Student: The target is a cytoplasmic protein from Actinomycetota.

Target sequence: MTGLHLSAEELEPVVKRLRRAQGQLTGVLKMIEEGRDCGDVVTQLAAVSKAIDRAGFSMIATGLEQCIQDGEDTTEAKKRLEKLFMSLA

Starting minibinder sequence: SPVEVEFISSLGNEIAIDIFRLTDGKGKPYFTAHAFIYNKKLDEDKDVEFDVDAKTLKVTKIWIKGGPVPPEEIAELIAVILKTVKEILAQ

This is the structural model for those sequences.
Amino acid sequence: MTGLHLSAEELEPVVKRLRRAQGQLTGVLKMIEEGRDCGDVVTQLAAVSKAIDRAGFSMIATGLEQCIQDGEDTTEAKKRLEKLFMSLA
Amino acid sequence: SPVEVEFISSLGNEIAIDIFRLTDGKGKPYFTAHAFIYNKKLDEDKDVEFDVDAKTLKVTKIWIKGGPVPPEEIAELIAVILKTVKEILAQ
């Protein structure tokens, strides 16, 4: 990630995924406020966590693909992206 | 994991819906759906949450965040949600 700059167009799907997850998290907070079943709250919260992970994987995959396509010395960037991928997996 | 549905609404908004099959504290099955509505031109988003009774297929709750949603768009969301719930139940 260090030294890798993704364009606004490349990041648009990631931002949209994050806004969607943000809205879902607000819904989880409302469920808690309403005293909804704990199991239902946890199920919704797990889905939010997965949506955030998908946004992270999308960003990492986009960055890795760009490193491969650039064809320059991007070894350090690739190693950092791979490490980040493993931390999410 | 939820069942996910994405489309462009009749008003031109980007729609993403997550539908969950849940069970309340008394063991009664129901569905909850979170609809994310994104107006790209204004860079504004709204969220609408729905509960659907799994037996009657009636919407039992609607909650809106981020400002009002036109009734025609609410009706469109309900139609998609109910169609998807019926498909889930038919499996």

All structures and binding outcomes here are computed predictions, untested by experiment.

What is the expected outcome of the binder mutation E14I, relative to the starting design?

Tutor: Binding is likely impaired. Binder E14, on strand 2, forms a salt bridge with target K16. Isoleucine has no charge to pair with that lysine, which may explain the loss, though the variant cannot be placed reliably on the target.

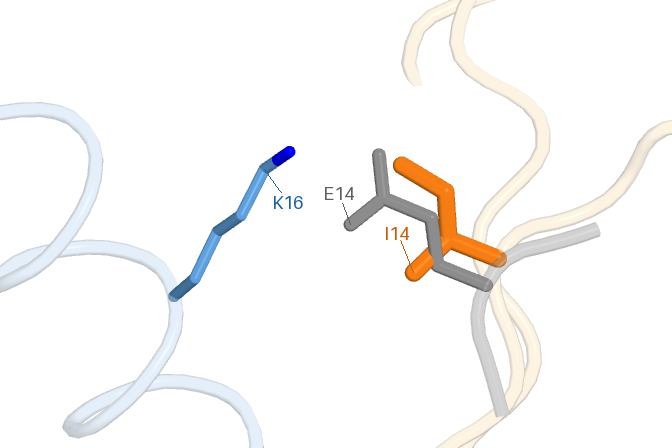
E14I beside target K16, with the old side chain gray, the new one orange and target residues blue. Each close-up shows one of several predicted models, with close polar atoms joined by dashes; a bond that most other predictions lack is treated as absent in the text.

Student: Quick question: does K40R make the binder bind better?

Tutor: No, predicted binding stays about the same. In this binder loop, arginine keeps lysine's salt bridge to target E12 but sits near the like charge of target K16. Added packing elsewhere, of binder E14 against target K16 and binder F20 against target T43, brings no net gain.

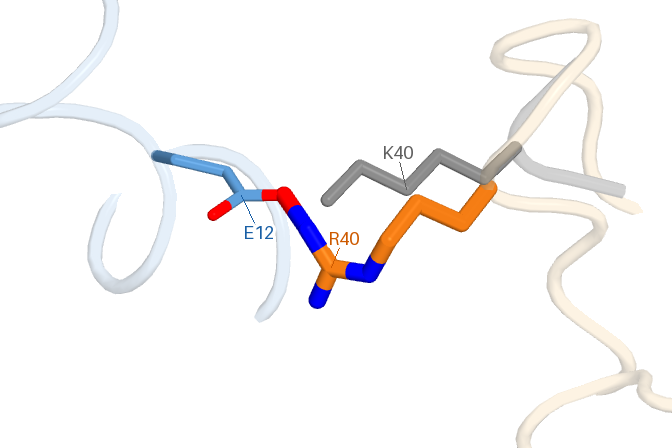
K40R with target E12.

Student: Would you expect Y30Q to help the binder engage the target?

Tutor: No, modelled engagement seems unaffected. Binder Y30, on strand 3, hydrogen-bonds to target D40. Glutamine can also donate a hydrogen bond, but the variant's placement is too uncertain to say whether it does.

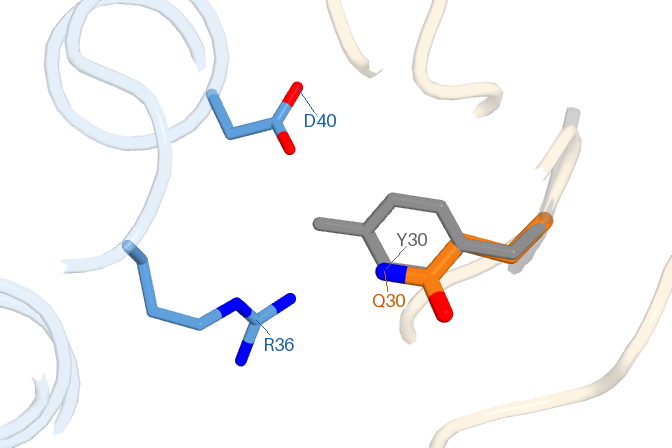
Y30Q with target R36 and D40.

Student: I'm deciding whether to order G25P. Does it bind better or worse than the running best?

Tutor: Worse; predicted binding drops. Binder G25 lies in a loop that only grazes target D37, and the variant has no dependable pose, so contacts explain little. Proline may forbid a backbone shape that glycine allows.

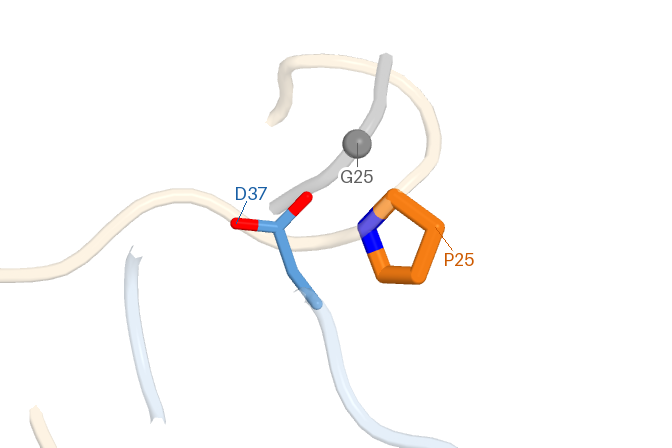
G25P laid onto the earlier design's pose, with target D37.

Student: Is D45Q expected to enhance or reduce affinity?

Tutor: It is expected to reduce it. Binder D45, on strand 4, makes a salt bridge with target R19. The new contacts are uncertain, but glutamine is both neutral and longer, and either difference could spoil that pairing.

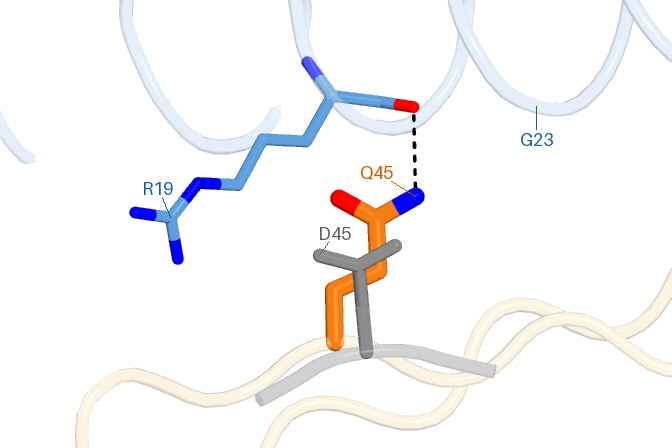
D45Q with target R19 and G23.

Student: Any binding benefit from L22R?

Tutor: None; it is a predicted liability. Binder L22, on strand 2, rests against target D40 and T43. Arginine could in principle pair with that aspartate, yet no convincing bound arrangement emerges. The site may suit a compact nonpolar side chain better than a long charged one.

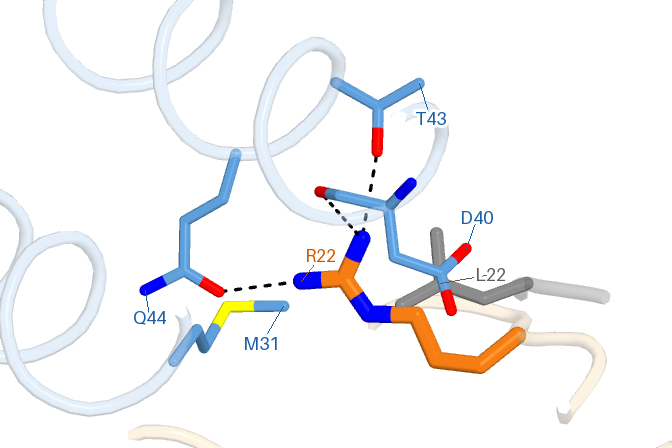
L22R with target M31, D40, T43 and Q44.

Student: How should Y38D compare with the running best?

Tutor: It likely binds less well. Binder Y38, on strand 3, only brushes target R19, and the variant's pose is unresolved, so the contacts give no clear reason. Aspartate is a poor strand former and might unsettle the binder's sheet.

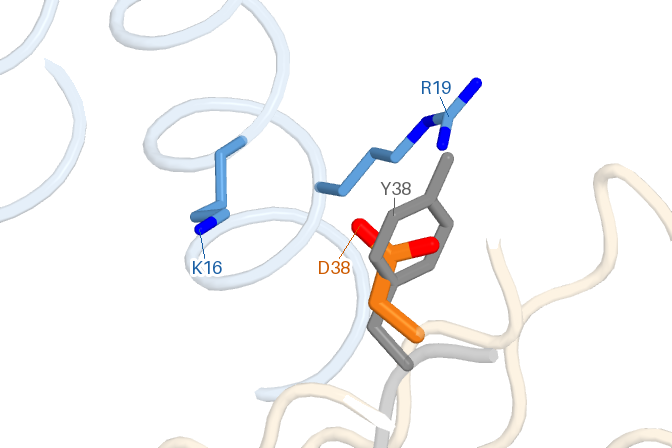
Y38D with target K16 and R19.

Student: Does D47N improve binding?

Tutor: No, computed binding is about the same. On binder strand 4, aspartate and asparagine both lie against target G23. Their shapes are similar, which suggests the charge matters little to this contact.

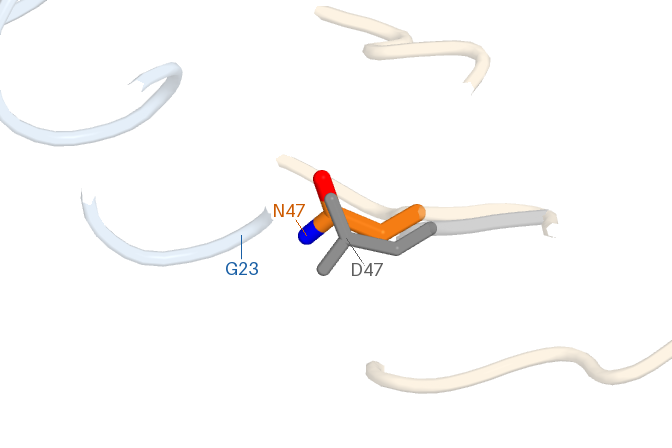
D47N with target G23.

Student: Should A16L help engagement?

Tutor: No, it is predicted to hinder it. Binder A16, on strand 2, sits against target R20, which also forms salt bridges with binder E6 and D18. Leucine might crowd that arginine away from its partners, though there is no trustworthy pose to confirm it.

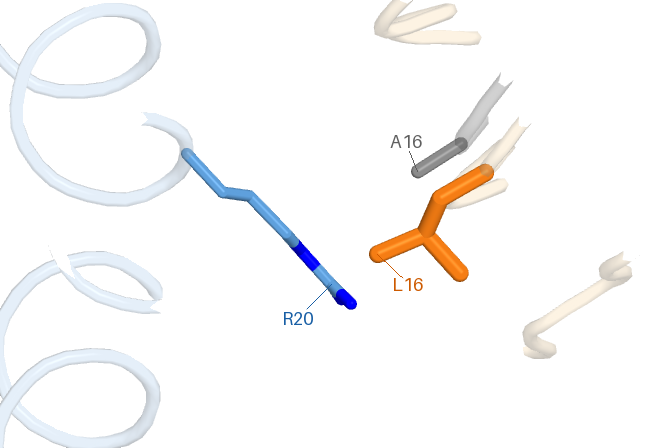
A16L with target R20.

Student: Suppose I order F20S. Is it better or worse than the running best, which is still the start?

Tutor: Better; predicted binding improves, and this becomes the running best. On strand 2, binder F20 lies against target Q44 and A47, whereas serine hydrogen-bonds to Q44. Elsewhere, binder P2 meets target A47, binder L22 reaches target Q44, and binder E4 gains a salt bridge to target R20, while binder D47 leaves target G23. A small polar residue may let the sheet settle more favorably against the target's helices.

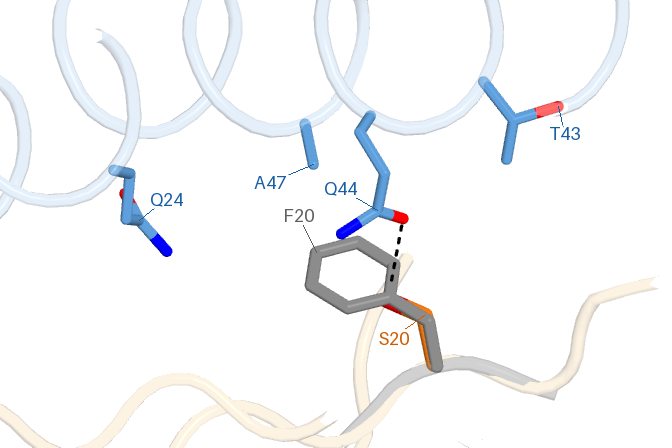
F20S with target Q24, T43, Q44 and A47.

Student: With that serine carried forward, is S20Q expected to raise or lower affinity?

Tutor: It is expected to lower it. Glutamine could in theory replace the hydrogen bond from binder S20 to target Q44, but the variant has no reliable placement. Serine outranks both phenylalanine and glutamine, suggesting that small size matters here.

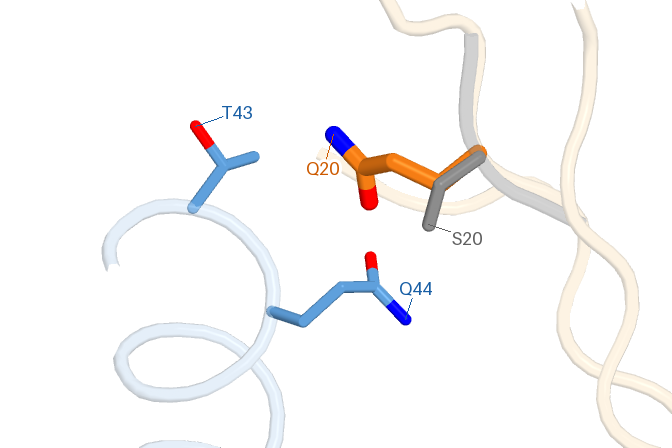
S20Q with target T43 and Q44.

Student: Anything to gain from L22Y?

Tutor: Nothing; it is a large predicted liability. Binder L22 now nestles against target D40, T43 and Q44, while tyrosine's contacts cannot be assigned with confidence. Like arginine, it may be too big for this spot.

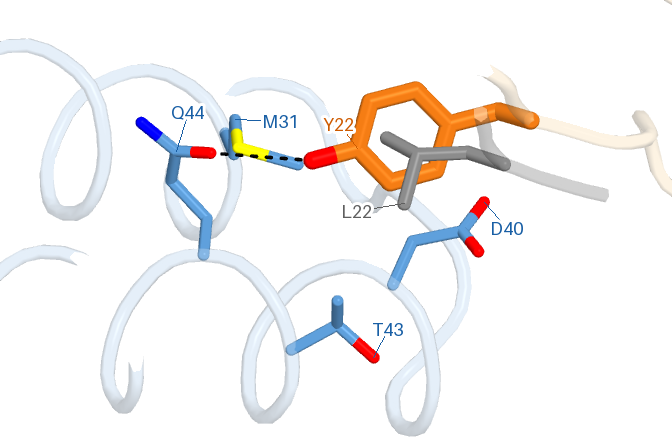
L22Y with target M31, D40, T43 and Q44.

Student: What outcome is expected for D45E relative to the running best?

Tutor: Binding is likely much impaired. Glutamate keeps the charge that pairs binder D45 with target R19, yet gives no credible pose. Both glutamate and glutamine add a methylene group, so side-chain length may matter, and charge alone seems insufficient.

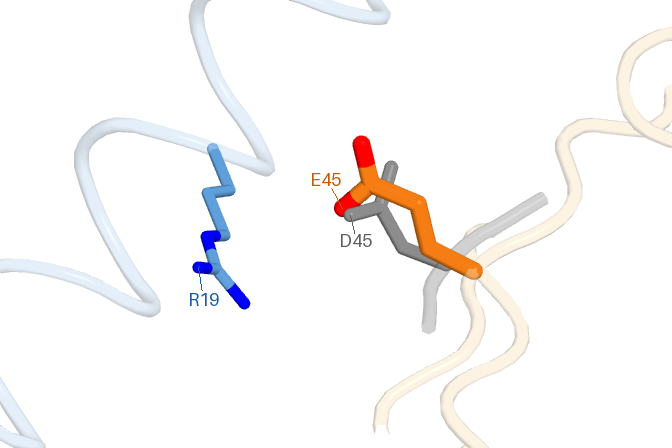
D45E with target R19.

Student: Does H34T make it bind better?

Tutor: No, it is predicted to bind far worse. The ring of binder H34, on strand 3, lies against target G23 and Q24. Glycine leaves an open patch on a helix, which threonine may be too short to cover, though the variant's geometry is uncertain.

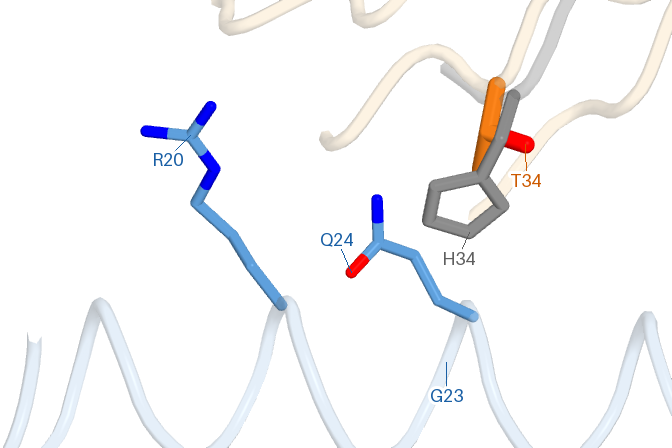
H34T with target R20, G23 and Q24.

Student: Would you expect D43L to help?

Tutor: Yes, it is predicted to help, and it joins F20S in the running best. Binder D43, on strand 4, gives up a salt bridge to target R19, and leucine only skims target E12. However, binder F36 gains packing against target K16, and binder Y38 now both packs against and hydrogen-bonds to target E12. The benefit may come through these neighbors, with binder D45 still available to pair with the arginine.

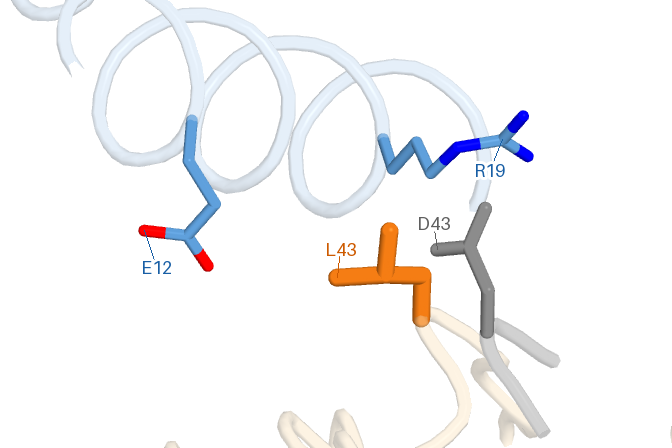
D43L with target E12 and R19.

Student: Is T32Y expected to be affinity-enhancing or affinity-reducing?

Tutor: It is expected to be enhancing, and it is carried forward. On strand 3, binder T32 hardly reaches target Q44, whereas tyrosine packs against it, probably filling spare room. Binder W63 loses contact with target T26, but binder K61 is no longer near the like charge of target K30, which may also help.

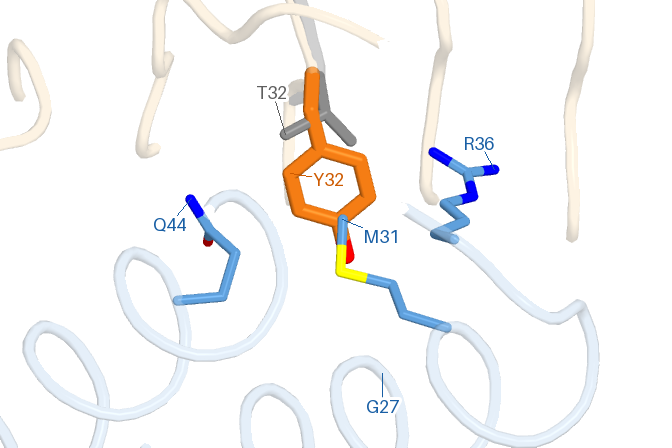
T32Y with target G27, M31, R36 and Q44.

Student: Any binding benefit from E49Y?

Tutor: Yes, a predicted benefit, making this the running best. Binder E49, on strand 4, forms a salt bridge with target K30. Tyrosine instead lies over target G23 and G27 and hydrogen-bonds to the G23 backbone, while binder W63 regains target T26. These glycines are one helical turn apart, and covering their flat surface with a ring seems worth more than the lost charge pair.

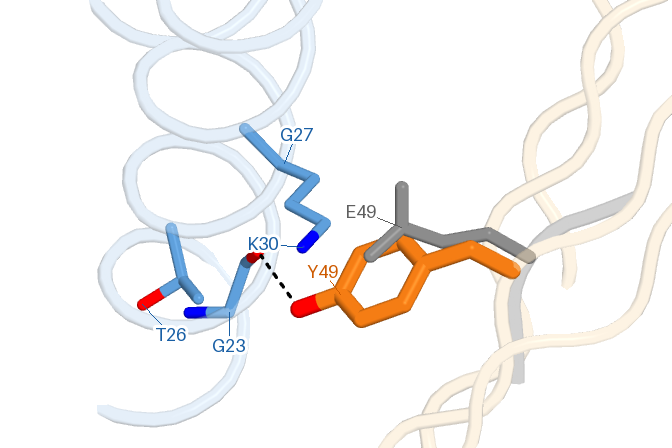
E49Y with target G23, T26, G27 and K30.

Student: Which design is best overall?

Tutor: F20S+T32Y+D43L+E49Y. It is predicted to bind far better than the start, and its interface is modelled with confidence.

Final sequence: SPVEVEFISSLGNEIAIDISRLTDGKGKPYFYAHAFIYNKKLLEDKDVYFDVDAKTLKVTKIWIKGGPVPPEEIAELIAVILKTVKEILAQ

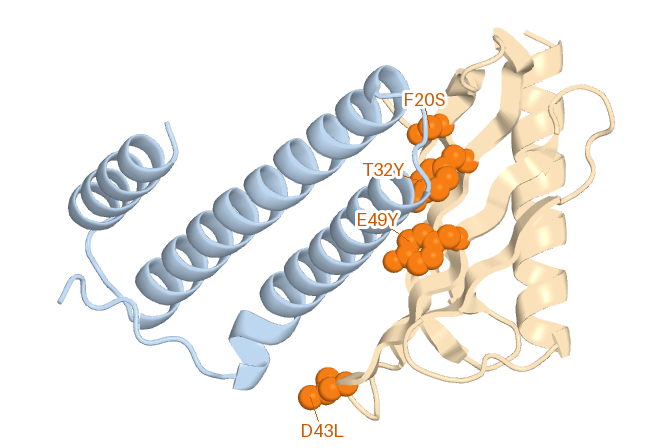
The whole final complex, with the target pale blue, the binder pale orange and side chains that differ from the start as orange spheres.

Student: So what does this target want from a binder?

Tutor: The predictions favor a sheet that meets the target's basic residues with acids. Binder E4, E6 and D18 surround target R20, binder E14 pairs with target K16, and binder D45 pairs with target R19, where aspartate is preferred even over glutamate. Some salt bridges are dispensable, since binder positions 43 and 49 fare better as leucine and tyrosine.

They also favor rings against the helices: binder H34 and Y49 over the target's glycine patch, binder Y32 against target M31 and Q44, and binder F36 and Y38 along the stretch from target E12 to R20.

On binder strand 2, they favor modest size, with alanine at 16, serine at 20 and leucine at 22. They argue against bulkier residues at those three sites, and against isoleucine at binder position 14, proline at 25, threonine at 34, aspartate at 38 or a longer side chain at 45.